# Designing a minibinder for a glyoxalase family protein

The target is a glyoxalase/bleomycin resistance/extradiol dioxygenase family protein from a Gammaproteobacteria bacterium.

Target sequence: MRLQLALNVADLDQAVAYYGGILGAPVNRREPGYANFVIDEPALKLVLFENASEERLNHVGFEVFSDAQVDSAGNRLAEAGLDHEAQNEETCCYAKQNKVVSFDPQGLMWEWYRVIEDSPSFFAEPEGAEPVGCCAGQCSA

Starting binder: SFHFPFNGKGSREKFLEELRELRRIFAKFAGEDDDDDDEDDFSPKDFARFVAALDDFIDMLDKHFKNN

The two are predicted to dock like this:
């Protein structure tokens, strides 16, 4: 598994250049309003969302590589008596995902997620229905 | 010369403090008893790896901020 940090940035082009320089790495994926870096040393996924927010952290979490690891996170939260939400095969951030989310006492979203496949769109079903669930640091319902 | 990509003044120091707070949380869980090896693959060793990743990232940011 790998640590994820998701940041709000004012200018995506500038942020990609800045973090590419710091990490010494090319951007891994880039889409309108979105980019990520996937680095082995440090073992880090850095996600960038372009928006006007003054909060630096959008959310934090852990990219995991099996559904068992997502379930383990849910079990750990349940054993601690912490509220959490599981989402299965929901598309967010240009990827179809299985995940568990929880919010800390300051309202910061924490997620444990497995990418099933890349998506060409930020949400799976942009027509007709509002997205349900937690995406990019927020939950709809 | 890269511009720091966050809104607001003083955001470098606030960002580093937020990362250090996450590090303290992970370090707390990494310090728990790890001799009780269960079938759960979410363990204090996992949190120790997250602490190491945060330390490396914080160090990279600190060096960049100090190098102008």

All structures and effects here are computed predictions, and none has been confirmed by experiment.

## Candidate 1

Is F to S at binder position 4 good or bad for predicted binding? Good. The loop residue gives up packing on target Y18 for a backbone hydrogen bond to target Q14, perhaps because a smaller side chain lets the loop settle differently. This becomes the template, the best design so far and the basis for further mutations.

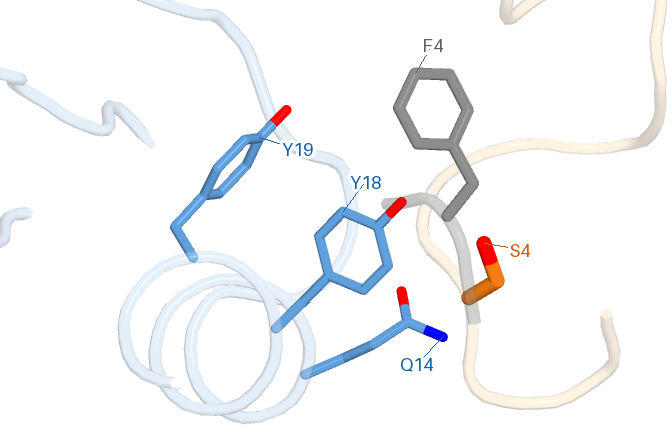
F to S at position 4 near target Q14, Y18 and Y19, with the old side chain gray, the new one orange and target residues blue. Throughout, dashed lines are the polar contacts of just the one model drawn; the text follows the consensus of the predictions, so the two can differ.

## Candidate 2

Are D to N at position 41 and L to W at 54 beneficial, detrimental or neutral? Strongly detrimental, by prediction, with no reliable placement of the binder. Its D41 hydrogen-bonds to target Q69, and its L54 packs on target L3 and L5. Tryptophan may crowd that spot, but the mutations cannot be separated.

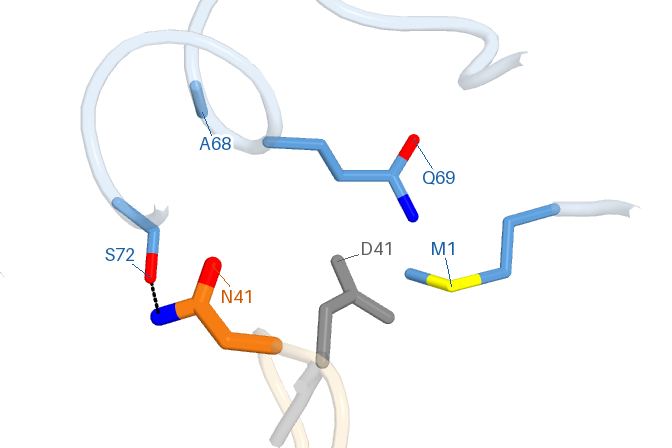
D to N at position 41, with target M1, A68, Q69 and S72.

## Candidate 3

Which way does predicted binding move with D to L at position 46 and F to Y at 65? Sharply downward. Leucine still touches target M1, and tyrosine loses only a faint contact with target Y18. These contacts do not explain the drop.

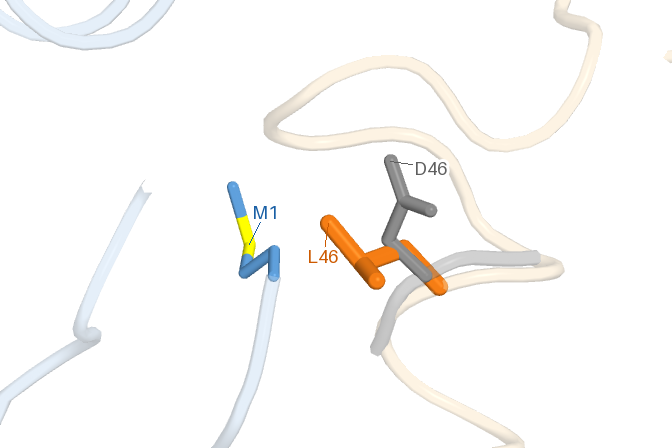
D to L at position 46, with target M1.

## Candidate 4

Is D to T at position 41 good or bad for modelled binding? Neither. A backbone hydrogen bond to target S72 replaces the bond to Q69, suggesting that this loop can manage without the aspartate. The template stays.

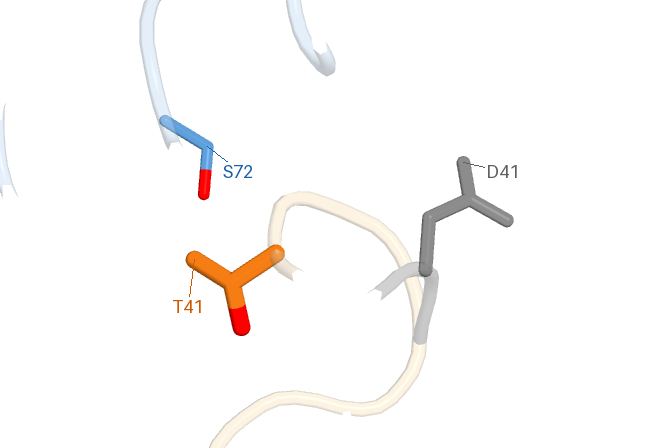
D to T at position 41 beside target S72, with the old binder laid onto the new pose.

## Candidate 5

Which label fits F to M at position 2, F to L at 6 and L to V at 19? Severely detrimental: the prediction finds no convincing complex. In the template, F6 packs on target Y18 and R56, L19 grazes target L5, and F2 has no steady partner. Losing the ring at 6 is one plausible cause.

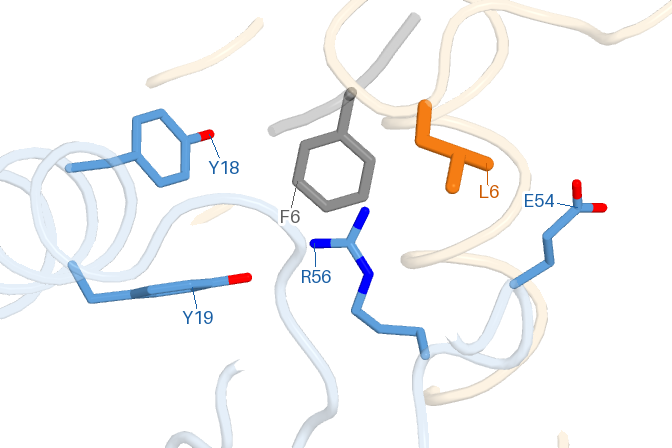
F to L at position 6, with target Y18, Y19, E54 and R56.

## Candidate 6

Where does expected binding go with H to Y at position 3, F to D at 15 and A to L at 53? Far downward, leaving the pose uncertain. The template's H3 brushes target Q14, F15 packs on target L7 and R56, and A53 meets target P42. A charge against L7 or extra bulk against P42 could be responsible.

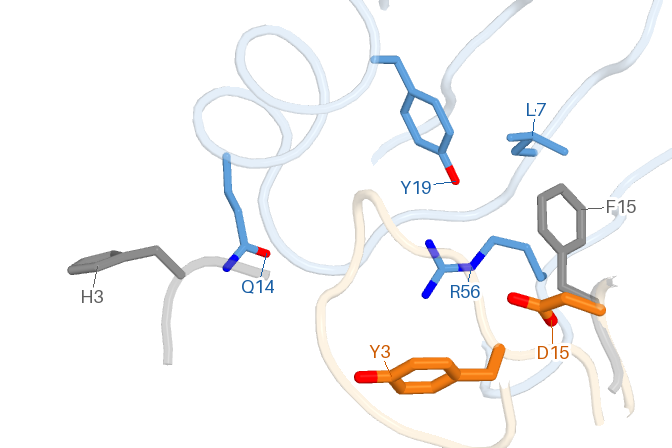
F to D at position 15 and H to Y at 3, laid onto the template's pose, with target L7, Q14, Y19 and R56.

## Candidate 7

Good or bad for predicted binding: K to Y at position 14, D to I at 46 and A to W at 53? Very bad, with no dependable pose. Tyrosine cannot keep binder K14's salt bridge to target E55, and tryptophan may not fit beside target P42. The effect of isoleucine near target M1 is unresolved.

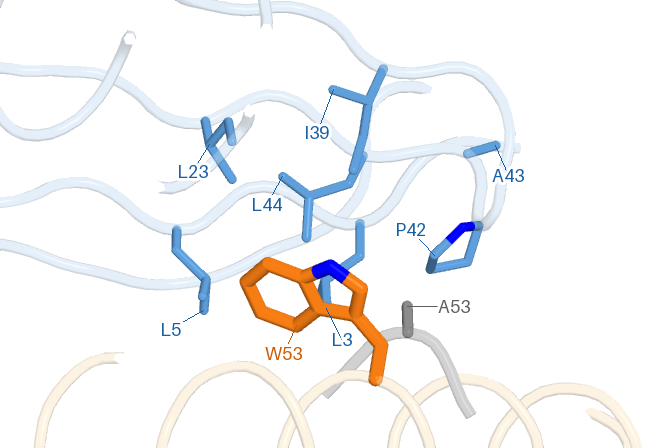
A to W at position 53, with target L3, L5, P42 and L44.

## Candidate 8

Are F to V at position 42 and D to I at 46 beneficial, detrimental or neutral? Neutral in the model, so the template stands. Binder F42 packs on target M1, F62, V64, R76 and W112, while valine keeps only R76. Isoleucine stays against M1, and a new hydrogen bond from binder R49 to M1's backbone may offset the lost packing.

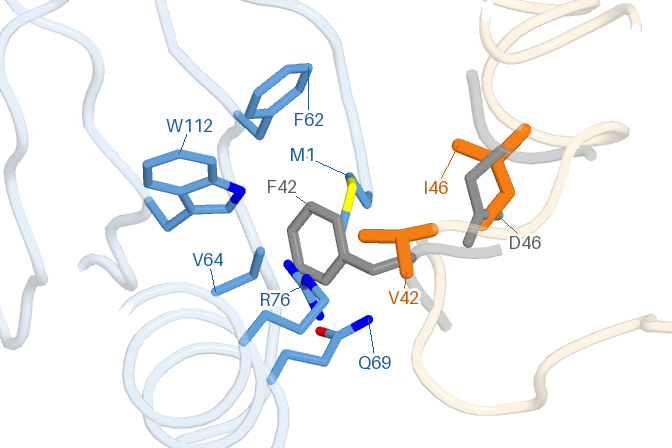
F to V at position 42 and D to I at 46, with target M1, F62, R76 and W112.

## Candidate 9

Which direction does predicted binding take with F to M at position 50, L to F at 54 and D to M at 56? Downward. Residue 50 loses target M1 but keeps R2, L3 and F62. Residue 54 still meets target L3 and L5, and 56 still meets P42. With such similar contacts, poorer shape matching is only a guess.

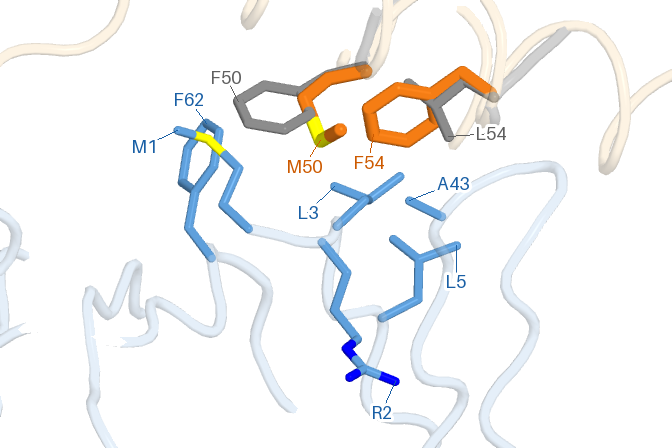
F to M at position 50 and L to F at 54, with target M1, L3, L5 and F62.

## Candidate 10

Are D to F at position 56 and M to L at 60 good or bad? Good for predicted binding. Phenylalanine keeps target P42 and adds L23, while leucine packs on target I22 and L23, which methionine only skims. Together they probably cover this nonpolar patch better, with one charge fewer to bury. The pair enters the template.

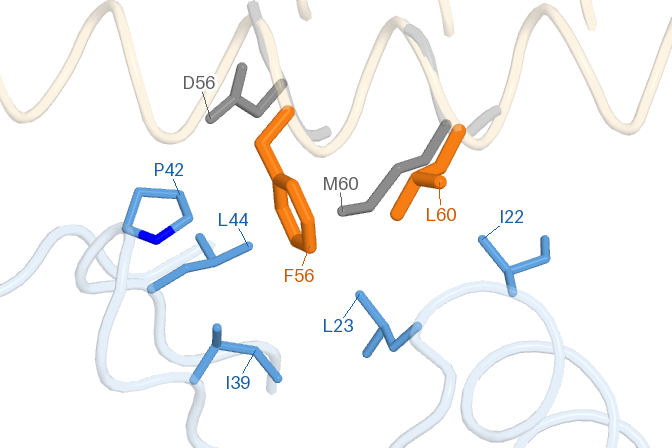
D to F at position 56 and M to L at 60, with target I22, L23 and P42.

## Candidate 11

What label suits A to M at position 53 with H to L at 64? Highly detrimental, as the modelled binder has no trustworthy position. The template's A53 now packs on target P42 and L44, and its H64 on target Y18 and I22. A third failure involving a larger residue at 53 hints at limited room, though each includes other mutations.

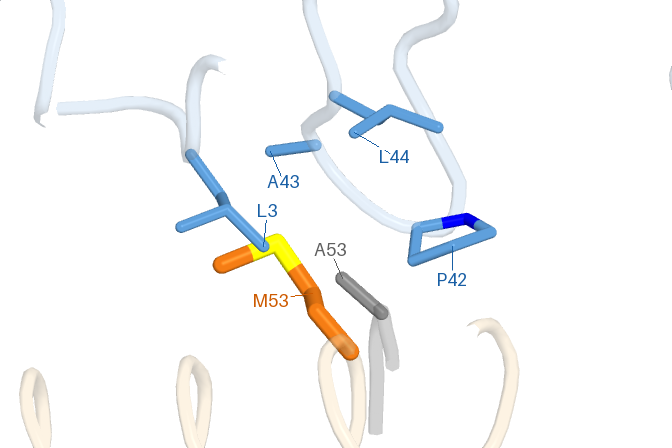
A to M at position 53, with target L3, P42, A43 and L44.

## Candidate 12

How does computed binding move with F to L at position 26, F to H at 42 and L to K at 54? Steeply downward, without a credible pose. Binder F26 covers target L3, F62 and W110, F42 covers M1, F62, V64 and W112, and L54 covers L3 and L5. Less bulk and more polarity probably suit this greasy surface poorly.

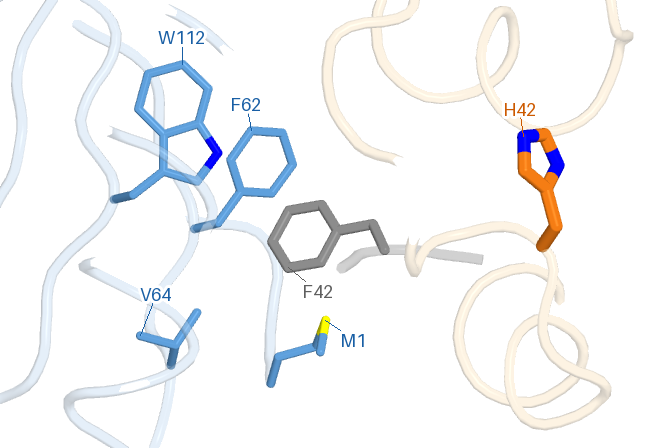
F to H at position 42, laid onto the template's pose, with target M1, F62, V64 and W112.

## Candidate 13

Good or bad for expected binding: F to M at position 6, E to Y at 18 and D to Q at 41? Very bad, and the placement is unreliable. Replacing binder E18 removes a like charge near target E55. However, the ring packing on target Y18 also goes, as does the aspartate that now bonds to target S72 and R76. No single cause stands out.

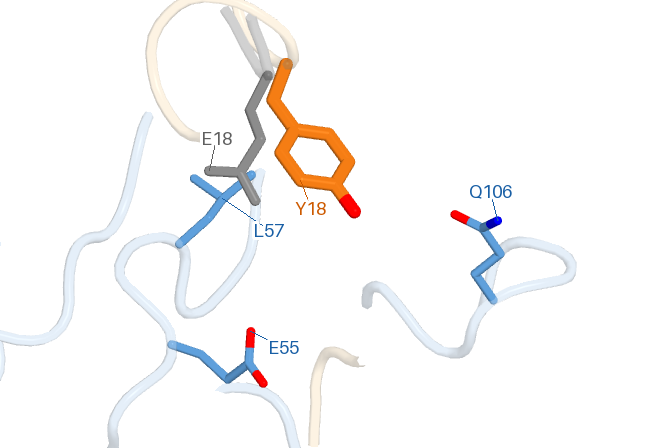
E to Y at position 18, with target E55, L57 and Q106.

## Candidate 14

Is H to A at position 64 beneficial, detrimental or neutral? Predicted to be neutral. Alanine hardly reaches target Y18 and I22, where histidine packs, but binder L61 picks up I22. The ring seems dispensable, though the template keeps it.

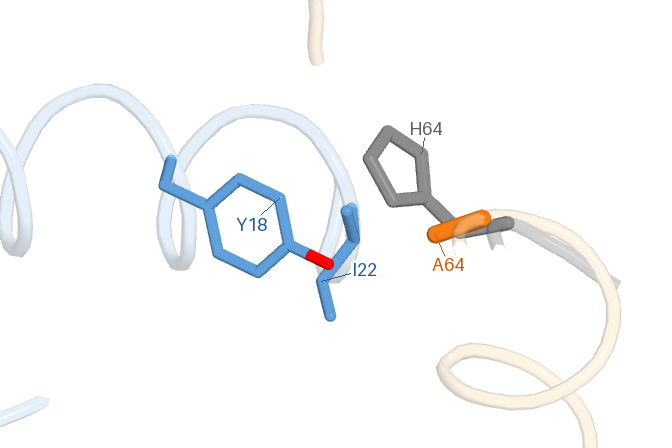
H to A at position 64, with target Y18 and I22.

## Candidate 15

Which way does modelled binding go with D to S at position 40, F to R at 57 and F to I at 65? Far downward, with no believable complex. Binder D40 touches target A68 and S72, and F65 grazes Y18. The likeliest trouble is arginine's charge where binder F57 nestles among target L5, Y19, L23, L44 and L46.

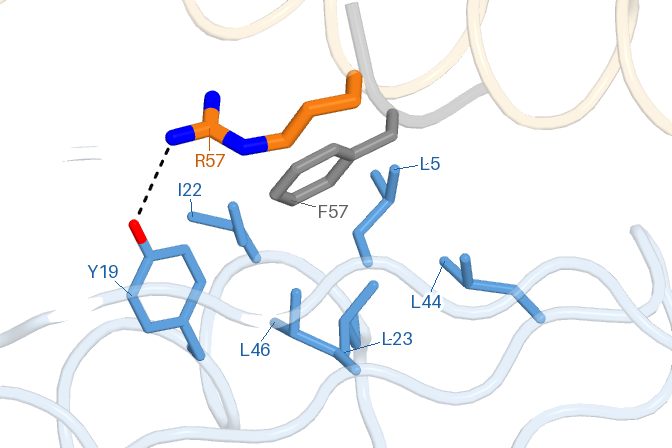
F to R at position 57, with target L5, Y19, L23, L44 and L46.

## Candidate 16

Are F to V at position 56 and F to Y at 65 good or bad for predicted binding? Bad. Valine keeps target P42 but loses L23, and tyrosine still only brushes target Y18. Binder S4, P5 and F6 lose contacts too. Shorter reach at 56 may matter, but tyrosine at 65 also appears in candidate 3.

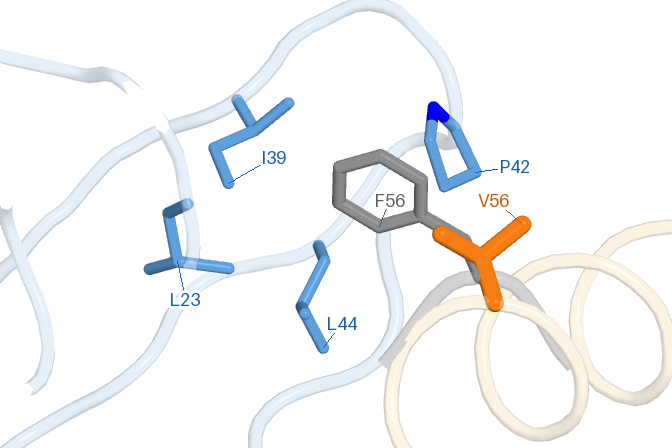
F to V at position 56, with target L23, I39, P42 and L44.

## Candidate 17

Which label applies to F to P at position 2, H to N at 3 and I to M at 25? Beneficial, by prediction. Proline gives up packing on target Y18 and G21, and residue 3 still skims target Q14 and Y18. Methionine reaches target W110, where isoleucine has no steady contact, and binder H64 gains a hydrogen bond to Y18. Either gain may help, and all three mutations join the template.

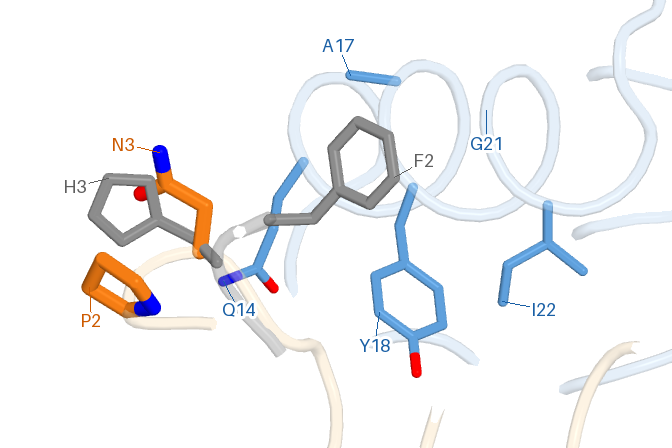
H to N at position 3 and F to P at 2, with target Q14, Y18 and G21.

## Candidate 18

Where does predicted binding move with S to E at position 11 and D to E at 41? It stays flat. Binder E11 gains a salt bridge to target R56, while residue 41 loses its hydrogen bond to target S72 and salt bridge to R76. The effects may cancel, and the template is unchanged.

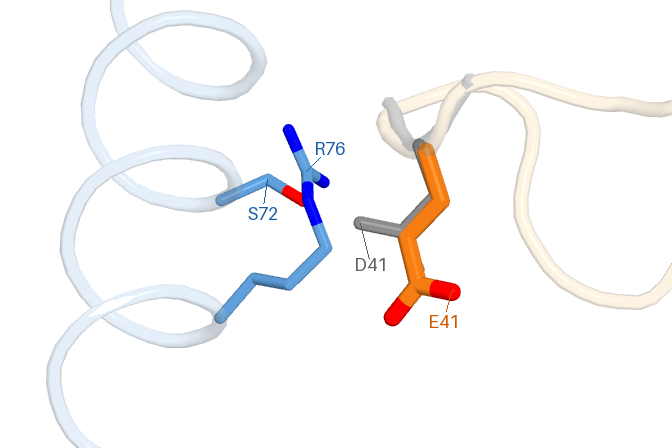
D to E at position 41, with target S72 and R76.

## What the target wants

The best design is candidate 17, which also carries the mutations of candidates 1 and 10. Its interface is confidently modelled, and its predicted binding is far better than that of the starting binder.

Final binder: SPNSPFNGKGSREKFLEELRELRRMFAKFAGEDDDDDDEDDFSPKDFARFVAALDFFIDLLDKHFKNN

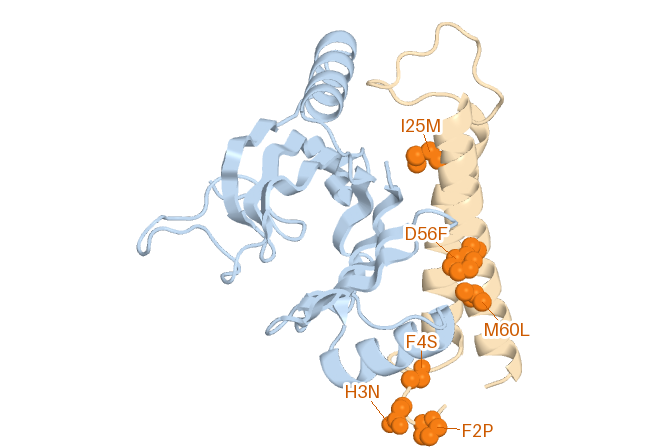
The final complex, with the target pale blue, the binder pale orange and side chains that differ from the start as orange spheres.

The predictions favor broad nonpolar coverage. Binder F26, F50 and L54 cover target L3, binder L22 and M25 meet target W110, and binder F57 sits among target L5, Y19, L23, L44 and L46. Phenylalanine at 56 with leucine at 60 suits the target patch formed by I22, L23, I39 and P42.

Around this core, the favored binder has serine at 4, rings at 6 and 15, lysine at 14 opposite target E55, and a small alanine at 53. Positions 41, 42 and 64 tolerate some substitutions. The predictions argue against charge at 15, 54 or 57, bulk at 53 or 54, and tyrosine at 65, although each warning comes from mutations made in combination.